# Side-chain replacements in a nanobody against a Burkholderiaceae acyl carrier protein

Target acyl carrier protein: MKNELRTIIKDVAHLEASIDHIADSDDLYEAGLSSLNTIQLMLAIEKRFNIEIPDEMLNRQLFQSIDSLAGAVTHLQRAAQSA

Starting nanobody (VHH): DVQLVESGGGLVQAGGSLRLSCAASGFTVSRADLYWGRQAPGKGREWVSGIIGASGLIAYASSVKGRFTISRDNAKNTLYLQMNNLKPEDTALYYCVKIERVRDPVTGELGYRYYWGQGTQVTVSS

Here is the predicted structure of the unmutated complex.
Amino acid sequence: MKNELRTIIKDVAHLEASIDHIADSDDLYEAGLSSLNTIQLMLAIEKRFNIEIPDEMLNRQLFQSIDSLAGAVTHLQRAAQSA
Amino acid sequence: DVQLVESGGGLVQAGGSLRLSCAASGFTVSRADLYWGRQAPGKGREWVSGIIGASGLIAYASSVKGRFTISRDNAKNTLYLQMNNLKPEDTALYYCVKIERVRDPVTGELGYRYYWGQGTQVTVSS
């Protein structure tokens, strides 16, 4: 999962630092993630993992790090399985 | 039918302002995922700003942040882009976009349907 997220971020955000040099807990906004990148990430993540991110989860904290994104994807995948 | 009609473009001097409107029909702007995009002559399409769903999460490209403001008026069912401190590089055809989640009825796979306006030309002279 986290390797797939790294690939998506690399393709969408074009951060100056290589995604391989950004730790799972590092702040993506400090690494150069723009607010528009967050919407581009939302669309790419939803399609890649076949999930829908609800409006109430769409906030700055969701996109804070690779860890926060991975946690949200895992949560939503579990919710889809239980439904 | 979903329709998007842009207006408010024109010729403006550098440093000037314009407000673009996108009149929507066939859906309510308050619940939709809506975007402004632009295409400069001889260039690819570029996303400019978005306002997402009922929450109203707002996003901007770094090149326009602090100068452009996206908003919507739910009573008029209209999306706006207020553009301030315009620069010659902002010259483009500006269009609004609706993105709609759709699932394949057979596979259940998530996809997106895009609806486009015809665009309104913005030209910024130096």

The site is largely helical. Binder CDR2 and neighboring residues cover a hydrophobic patch formed by target Leu36, Ile39, Met42 and Leu58, with Asp55 at its rim. CDR3 meets target Leu43 and the polar Glu46, Asn50 and Glu52.

All structures and binding outcomes described here are computed rather than measured. Numbering is sequential along each chain and follows no antibody scheme. Each variant is made from, and compared with, the incumbent, the best binder so far.

## Y112Q

Binder Tyr112, in CDR3, rests against target Leu43 and hydrogen-bonds to its backbone and to Glu46. With glutamine, predicted binding is reduced. The Leu43 contacts survive, but the Glu46 bond disappears, as does the salt bridge from binder Arg103 to target Glu52. The smaller side chain probably cannot span both of tyrosine's partners.

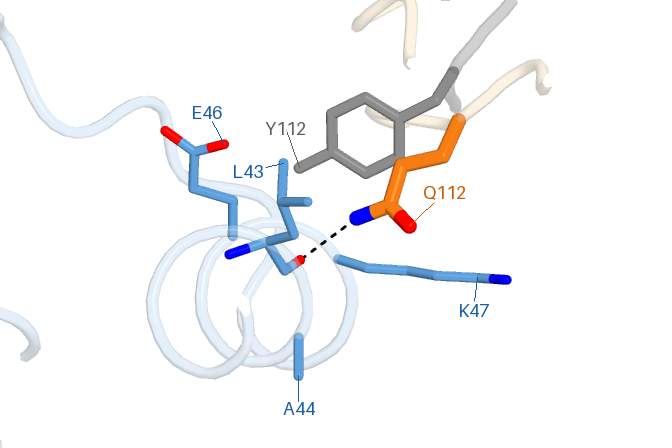
Y112Q near target Leu43 and Glu46, with the old side chain gray, the new one orange and target residues blue. These views use one predicted model apiece and draw its polar contacts as dashes; the text follows the consensus of the predictions, so the two can differ.

## R103I/L110M/Y112L

This variant replaces binder Tyr112 along with CDR3 neighbors Arg103, which bonds to target Asn50 and Glu52, and Leu110, which lies against target Glu46 and Glu52. Predicted binding is reduced. No reliable binding geometry emerges, plausibly because hydrophobic side chains leave the target's carboxylates without partners.

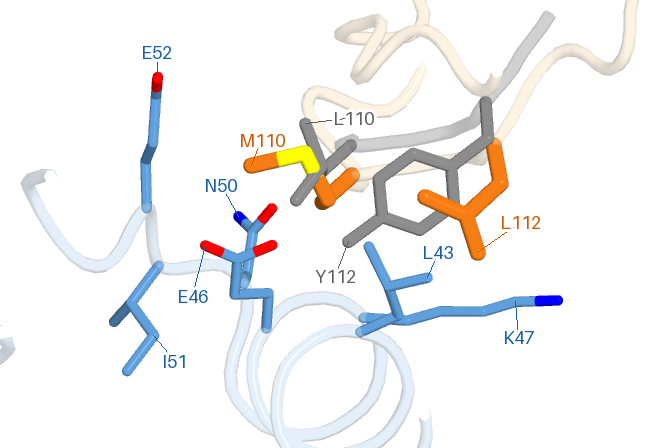
L110M and Y112L beside target Leu43, Glu46 and Glu52.

## L57F

In CDR2, binder Leu57 contacts target Leu58. Phenylalanine greatly improves predicted binding and is carried forward. Its ring reaches target Thr38, Ile39 and Asn59 as well as Leu58, which binder Ile52 now also touches. The broader side chain appears to fill space that leucine leaves open.

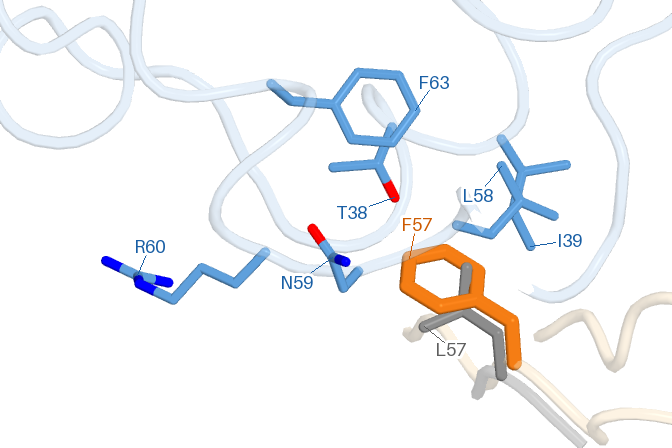
L57F among target Thr38, Ile39, Leu58 and Asn59.

## D33Y/I52L/S55T

Binder Asp33, in CDR1, has no consistent partner. In CDR2, Ile52 touches target Ile39, Met42 and Leu58, and binder Ser55 touches target Asp55. Predicted binding is improved, and all three replacements are kept.

Binder Tyr33 meets target Met42 and hydrogen-bonds to Asp55, whose backbone bonds to binder Thr55. Binder Leu52 preserves the earlier packing, and Arg101 gains a salt bridge to target Glu52. Exchanging an acid for a hydrogen-bond donor near target Asp55 may help, although no replacement is isolated.

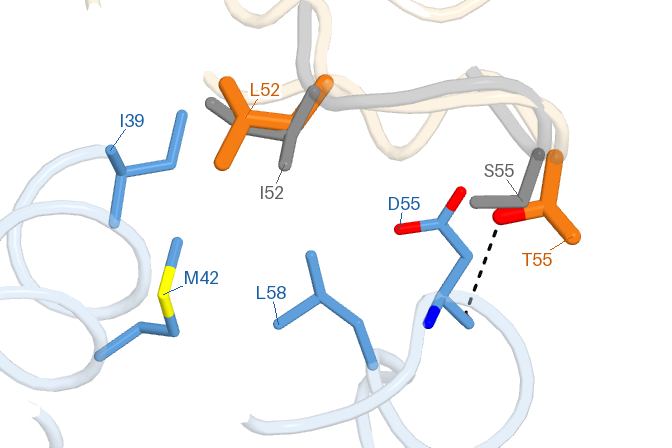
I52L and S55T with target Ile39, Met42, Asp55 and Leu58.

## E109R

Binder Glu109, in CDR3, only grazes target Asn50. Predicted binding is essentially unchanged by arginine, so the incumbent stands. The new residue contacts Asn50 and bonds to the backbone of target Lys47, interactions that may be too peripheral to matter.

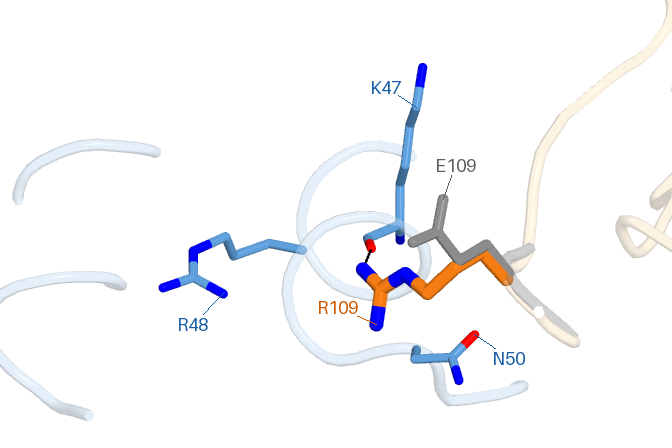
E109R near target Lys47, Arg48 and Asn50.

## G50D/R103H/Y112R

Binder Gly50, in CDR2, lies just within reach of target Ile39, while binder Arg103 and Tyr112 engage target Leu43, Glu46, Asn50 and Glu52. Replacing them sharply reduces predicted binding, and the complex cannot be modelled confidently. A charge beside the hydrophobic patch and disrupted CDR3 bonds are both possible causes.

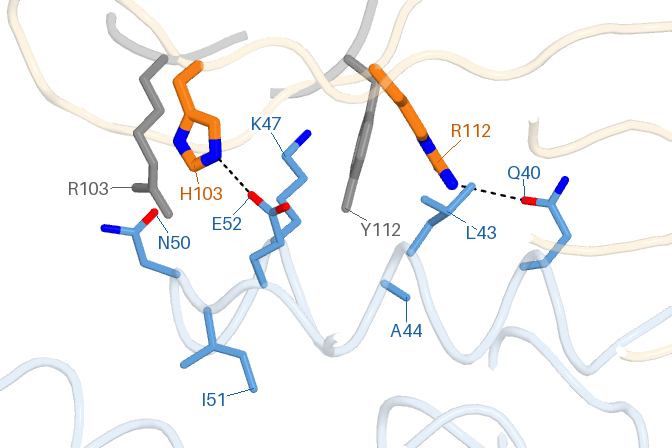
Y112R and R103H with target Leu43, Asn50 and Glu52.

## I58V

Binder Ile58, in CDR2, makes marginal contact with target Ser35. Valine leaves predicted binding about the same and is not adopted. Its contact is equally faint, suggesting that the missing methyl group contributes little.

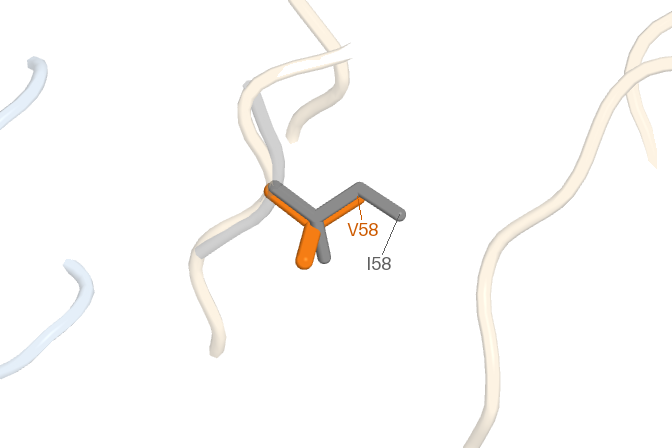
I58V, with no target residue close enough to draw.

## G50A/A54R/F57Y/G108N

Binder Gly50 and Gly108 skim target Ile39 and Asn50, respectively. Binder Ala54 bonds through its backbone to target Asp55, and binder Phe57 sits in the hydrophobic patch. Predicted binding is improved, making this variant the incumbent.

Binder Arg54 adds a salt bridge to target Glu56, Tyr57 a hydrogen bond to target Thr38, and Asn108 a backbone hydrogen bond to target Asn50. Binder Ala50 remains marginal. Polar bonds added around largely preserved packing probably explain the gain, but their shares are unknown.

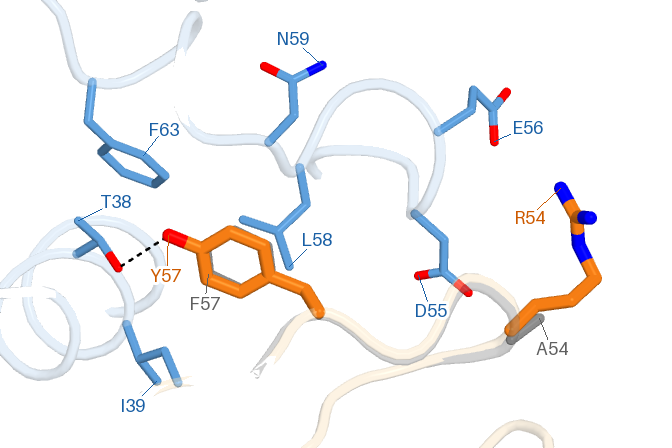
F57Y and A54R with target Thr38, Asp55, Glu56 and Leu58.

## T55M

Binder Thr55 touches target Asp55 and hydrogen-bonds to its backbone. With methionine, predicted binding is effectively unchanged, and threonine stays. The packing persists without the bond, which therefore seems dispensable.

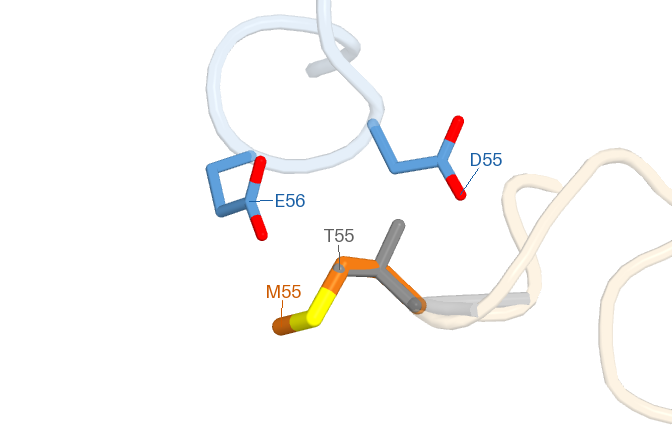
T55M beside target Asp55 and Glu56.

## Y57N

Binder Tyr57 bonds to target Thr38 and lies against Ile39, Leu58 and Asn59. Asparagine reduces predicted binding. It retains only target Leu58, adding a bond to its backbone, while binder Leu52 loses target Met42 and Leu58. A small polar group apparently cannot substitute for the ring's packing.

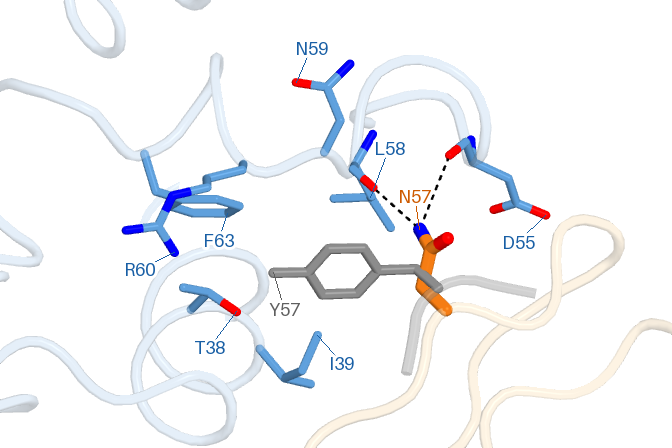
Y57N near target Thr38, Ile39, Leu58 and Asn59.

## A50P/L110D/Y112F

Binder Ala50 brushes target Ile39, Leu110 covers target Glu46 and Glu52, and Tyr112 bonds to target Leu43 and Glu46. Predicted binding is greatly reduced. Although binder Pro50 gains hydrophobic contacts, Phe112 lacks tyrosine's hydrogen bonds, and Asp110 trades the glutamates for target Asn50 and Ile51. Charge repulsion, the missing hydroxyl and backbone strain from proline could each contribute.

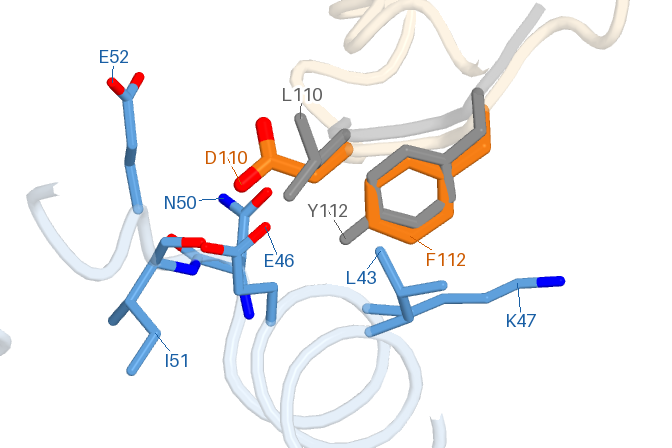
L110D and Y112F with target Leu43, Glu46, Asn50 and Glu52.

## T55S/Y57F/N108D

Binder Thr55, Tyr57 and Asn108 hydrogen-bond to target Asp55, Thr38 and Asn50, respectively. The variant shows reduced predicted binding. Binder Asp108 keeps its backbone bond, Ser55 scarcely reaches the target, and Phe57 gains target Phe63 but loses the Thr38 bond. The lost bonds, or an extra acid near an acidic surface, may be responsible.

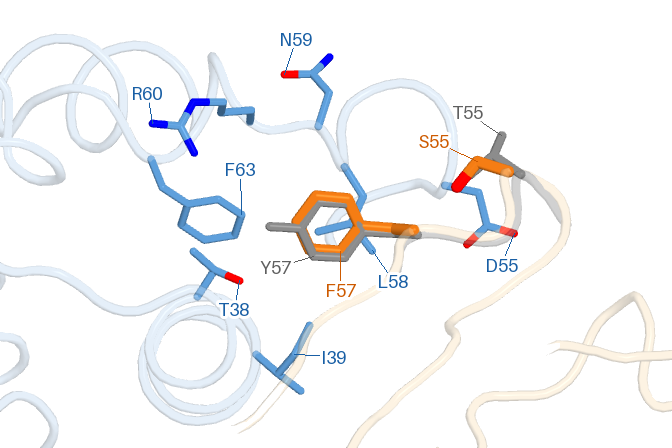
Y57F and T55S with target Thr38, Asp55 and Phe63.

## N108T

The backbone of binder Asn108, in CDR3, bonds to target Asn50. Predicted binding is about the same with threonine, which is not kept. That bond is lost, as is the contact of binder Leu110 with target Glu52, so neither appears essential.

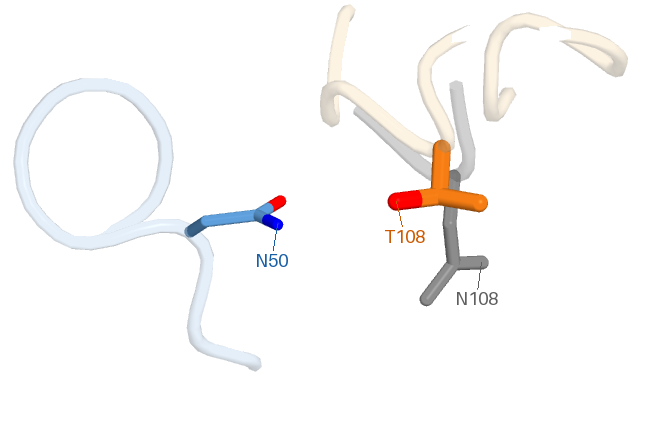
N108T beside target Asn50.

## Y57L

Binder Tyr57, which spans target Thr38, Ile39, Leu58 and Asn59, reverts to the starting leucine. Predicted binding is reduced. Leucine reaches only Ile39 and Leu58, and binder Leu52 again loses target Met42 and Leu58. Hydrophobicity alone seems insufficient, and the ring may also support its neighbor's packing.

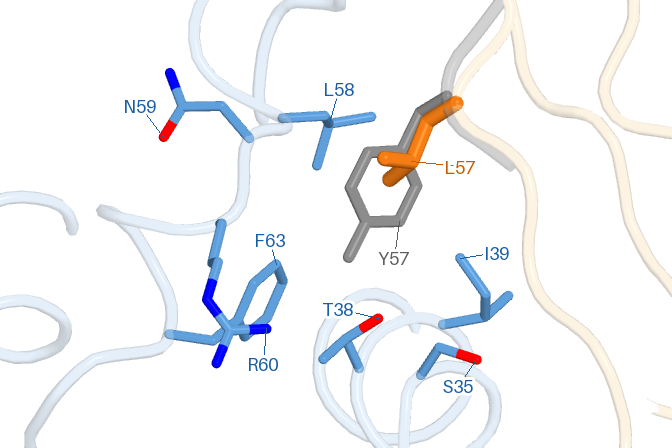
Y57L among target Thr38, Ile39, Leu58 and Asn59.

## T55N

Asparagine replaces binder Thr55, a hydrogen-bond partner of the target Asp55 backbone. Predicted binding is essentially unchanged, and the incumbent remains. Binder Asn55 only skims target Asp55 and Glu56, further suggesting that this position is tolerant.

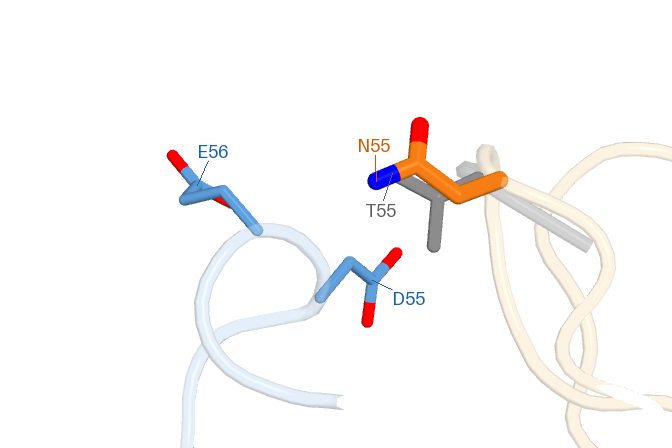
T55N near target Asp55 and Glu56.

## A50M/R101D/R103S/N108S

In CDR3, binder Arg101 forms salt bridges with target Glu46 and Glu52, and binder Arg103 shares the latter. Binder Asn108 bonds to target Asn50, and binder Ala50 grazes target Ile39. Predicted binding is greatly reduced, with no dependable placement of the nanobody. Removing both positive charges and facing the glutamates with an acid is a likely cause, though crowding by methionine is also possible.

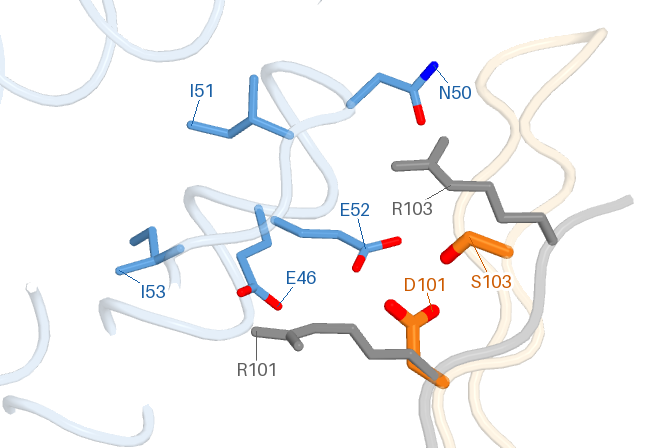
R101D and R103S laid onto the incumbent's pose, near target Glu46, Asn50 and Glu52.

## Y57P/N108S/Y112H/Y114I

Binder Tyr57 occupies the hydrophobic patch and Asn108 bonds to target Asn50. Binder Tyr112 and, faintly, Tyr114 touch target Leu43. A large reduction in predicted binding follows. Binder Pro57 retains only target Leu58, and neighboring CDR2 contacts are lost. Binder His112 still bonds to target Glu46 but not to the Leu43 backbone, while binder Ser108 and Ile114 make little or no contact. Ring loss at 57 probably contributes, as the single replacements there suggest.

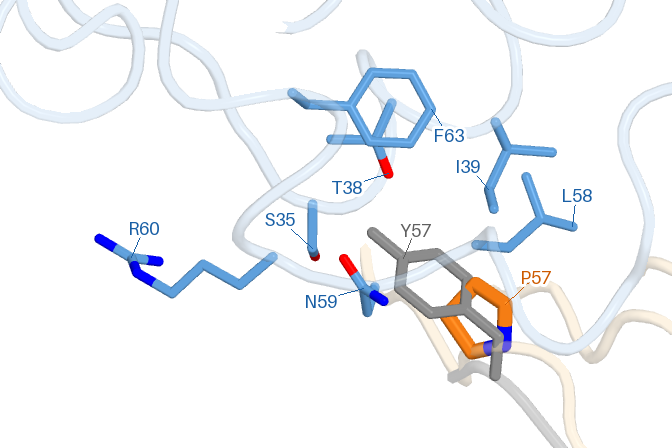
Y57P with target Thr38, Ile39 and Leu58.

## Y33P/L52Q/G53I/E109L

Binder Tyr33 and Leu52 both contact target Met42, and the tyrosine bonds to target Asp55. Binder Gly53 and Glu109 lightly touch target Asp55 and Asn50, respectively. Predicted binding is strongly reduced. Binder Pro33 disengages, Gln52 loses target Met42, and Leu109 stays marginal. Binder Ile53 gains a backbone bond to target Asp55, but binder Arg54 loses its bonds to Asp55 and Glu56. Uncovering Met42 and rearranging CDR2 plausibly outweigh the new contacts.

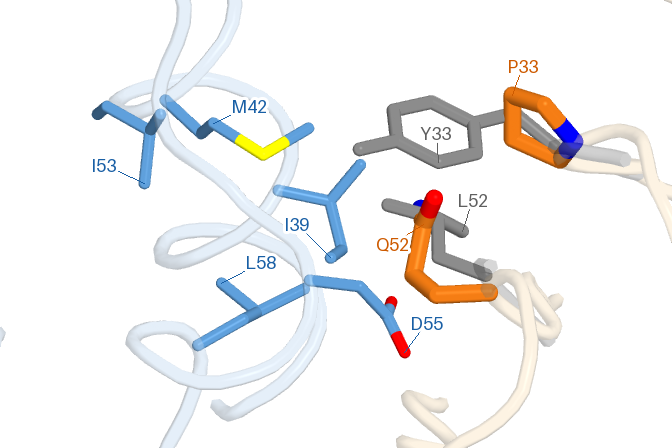
L52Q and Y33P with target Ile39, Met42, Asp55 and Leu58.

## R101N/N108E/L110H/Y114W

Binder Arg101 and Leu110 engage target Glu46 and Glu52, Asn108 bonds to target Asn50, and Tyr114 brushes target Leu43. Together, the replacements greatly reduce predicted binding. Binder Asn101 hydrogen-bonds to Glu52 and His110 still touches Glu46, but Glu108 and Trp114 hardly engage. The salt bridges from binder positions 101 and 103 vanish, suggesting a poorer charge match.

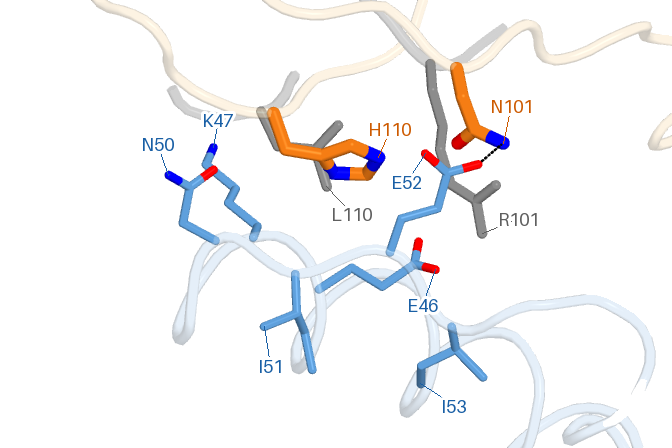
L110H and R101N near target Glu46, Asn50 and Glu52.

## Final design and target preferences

The best design carries D33Y/G50A/I52L/A54R/S55T/L57Y/G108N. Its predicted binding is greatly improved over the start, and its interface is modelled with confidence.

Final sequence: DVQLVESGGGLVQAGGSLRLSCAASGFTVSRAYLYWGRQAPGKGREWVSAILGRTGYIAYASSVKGRFTISRDNAKNTLYLQMNNLKPEDTALYYCVKIERVRDPVTNELGYRYYWGQGTQVTVSS

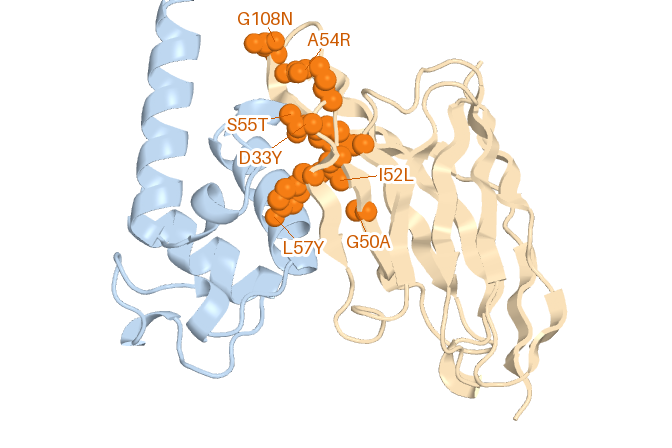
The final complex, with the target pale blue, the binder pale orange and side chains that differ from the start as orange spheres.

The predictions most clearly favor an aromatic ring at binder position 57, against target Thr38, Ile39, Leu58 and Asn59. Tyrosine adds a hydrogen bond, although its advantage over phenylalanine is not isolated. Nearby, the favored combination has binder Tyr33 and a hydrophobic residue at 52 covering target Met42, with binder Arg54 facing target Glu56. Binder Trp47, Ala59 and Tyr60 also make contact but are untested.

On the acidic side, the predictions favor binder arginines at 101 and 103 and leucine at 110, judging from combined replacements, and tyrosine at 112 to link target Leu43 and Glu46. Binder positions 55, 58, 108 and 109 tolerate the single replacements tried. The models disfavor smaller, nonaromatic residues at 57, and combinations that remove CDR3 arginines, place acids near the target's glutamates or introduce proline at the interface.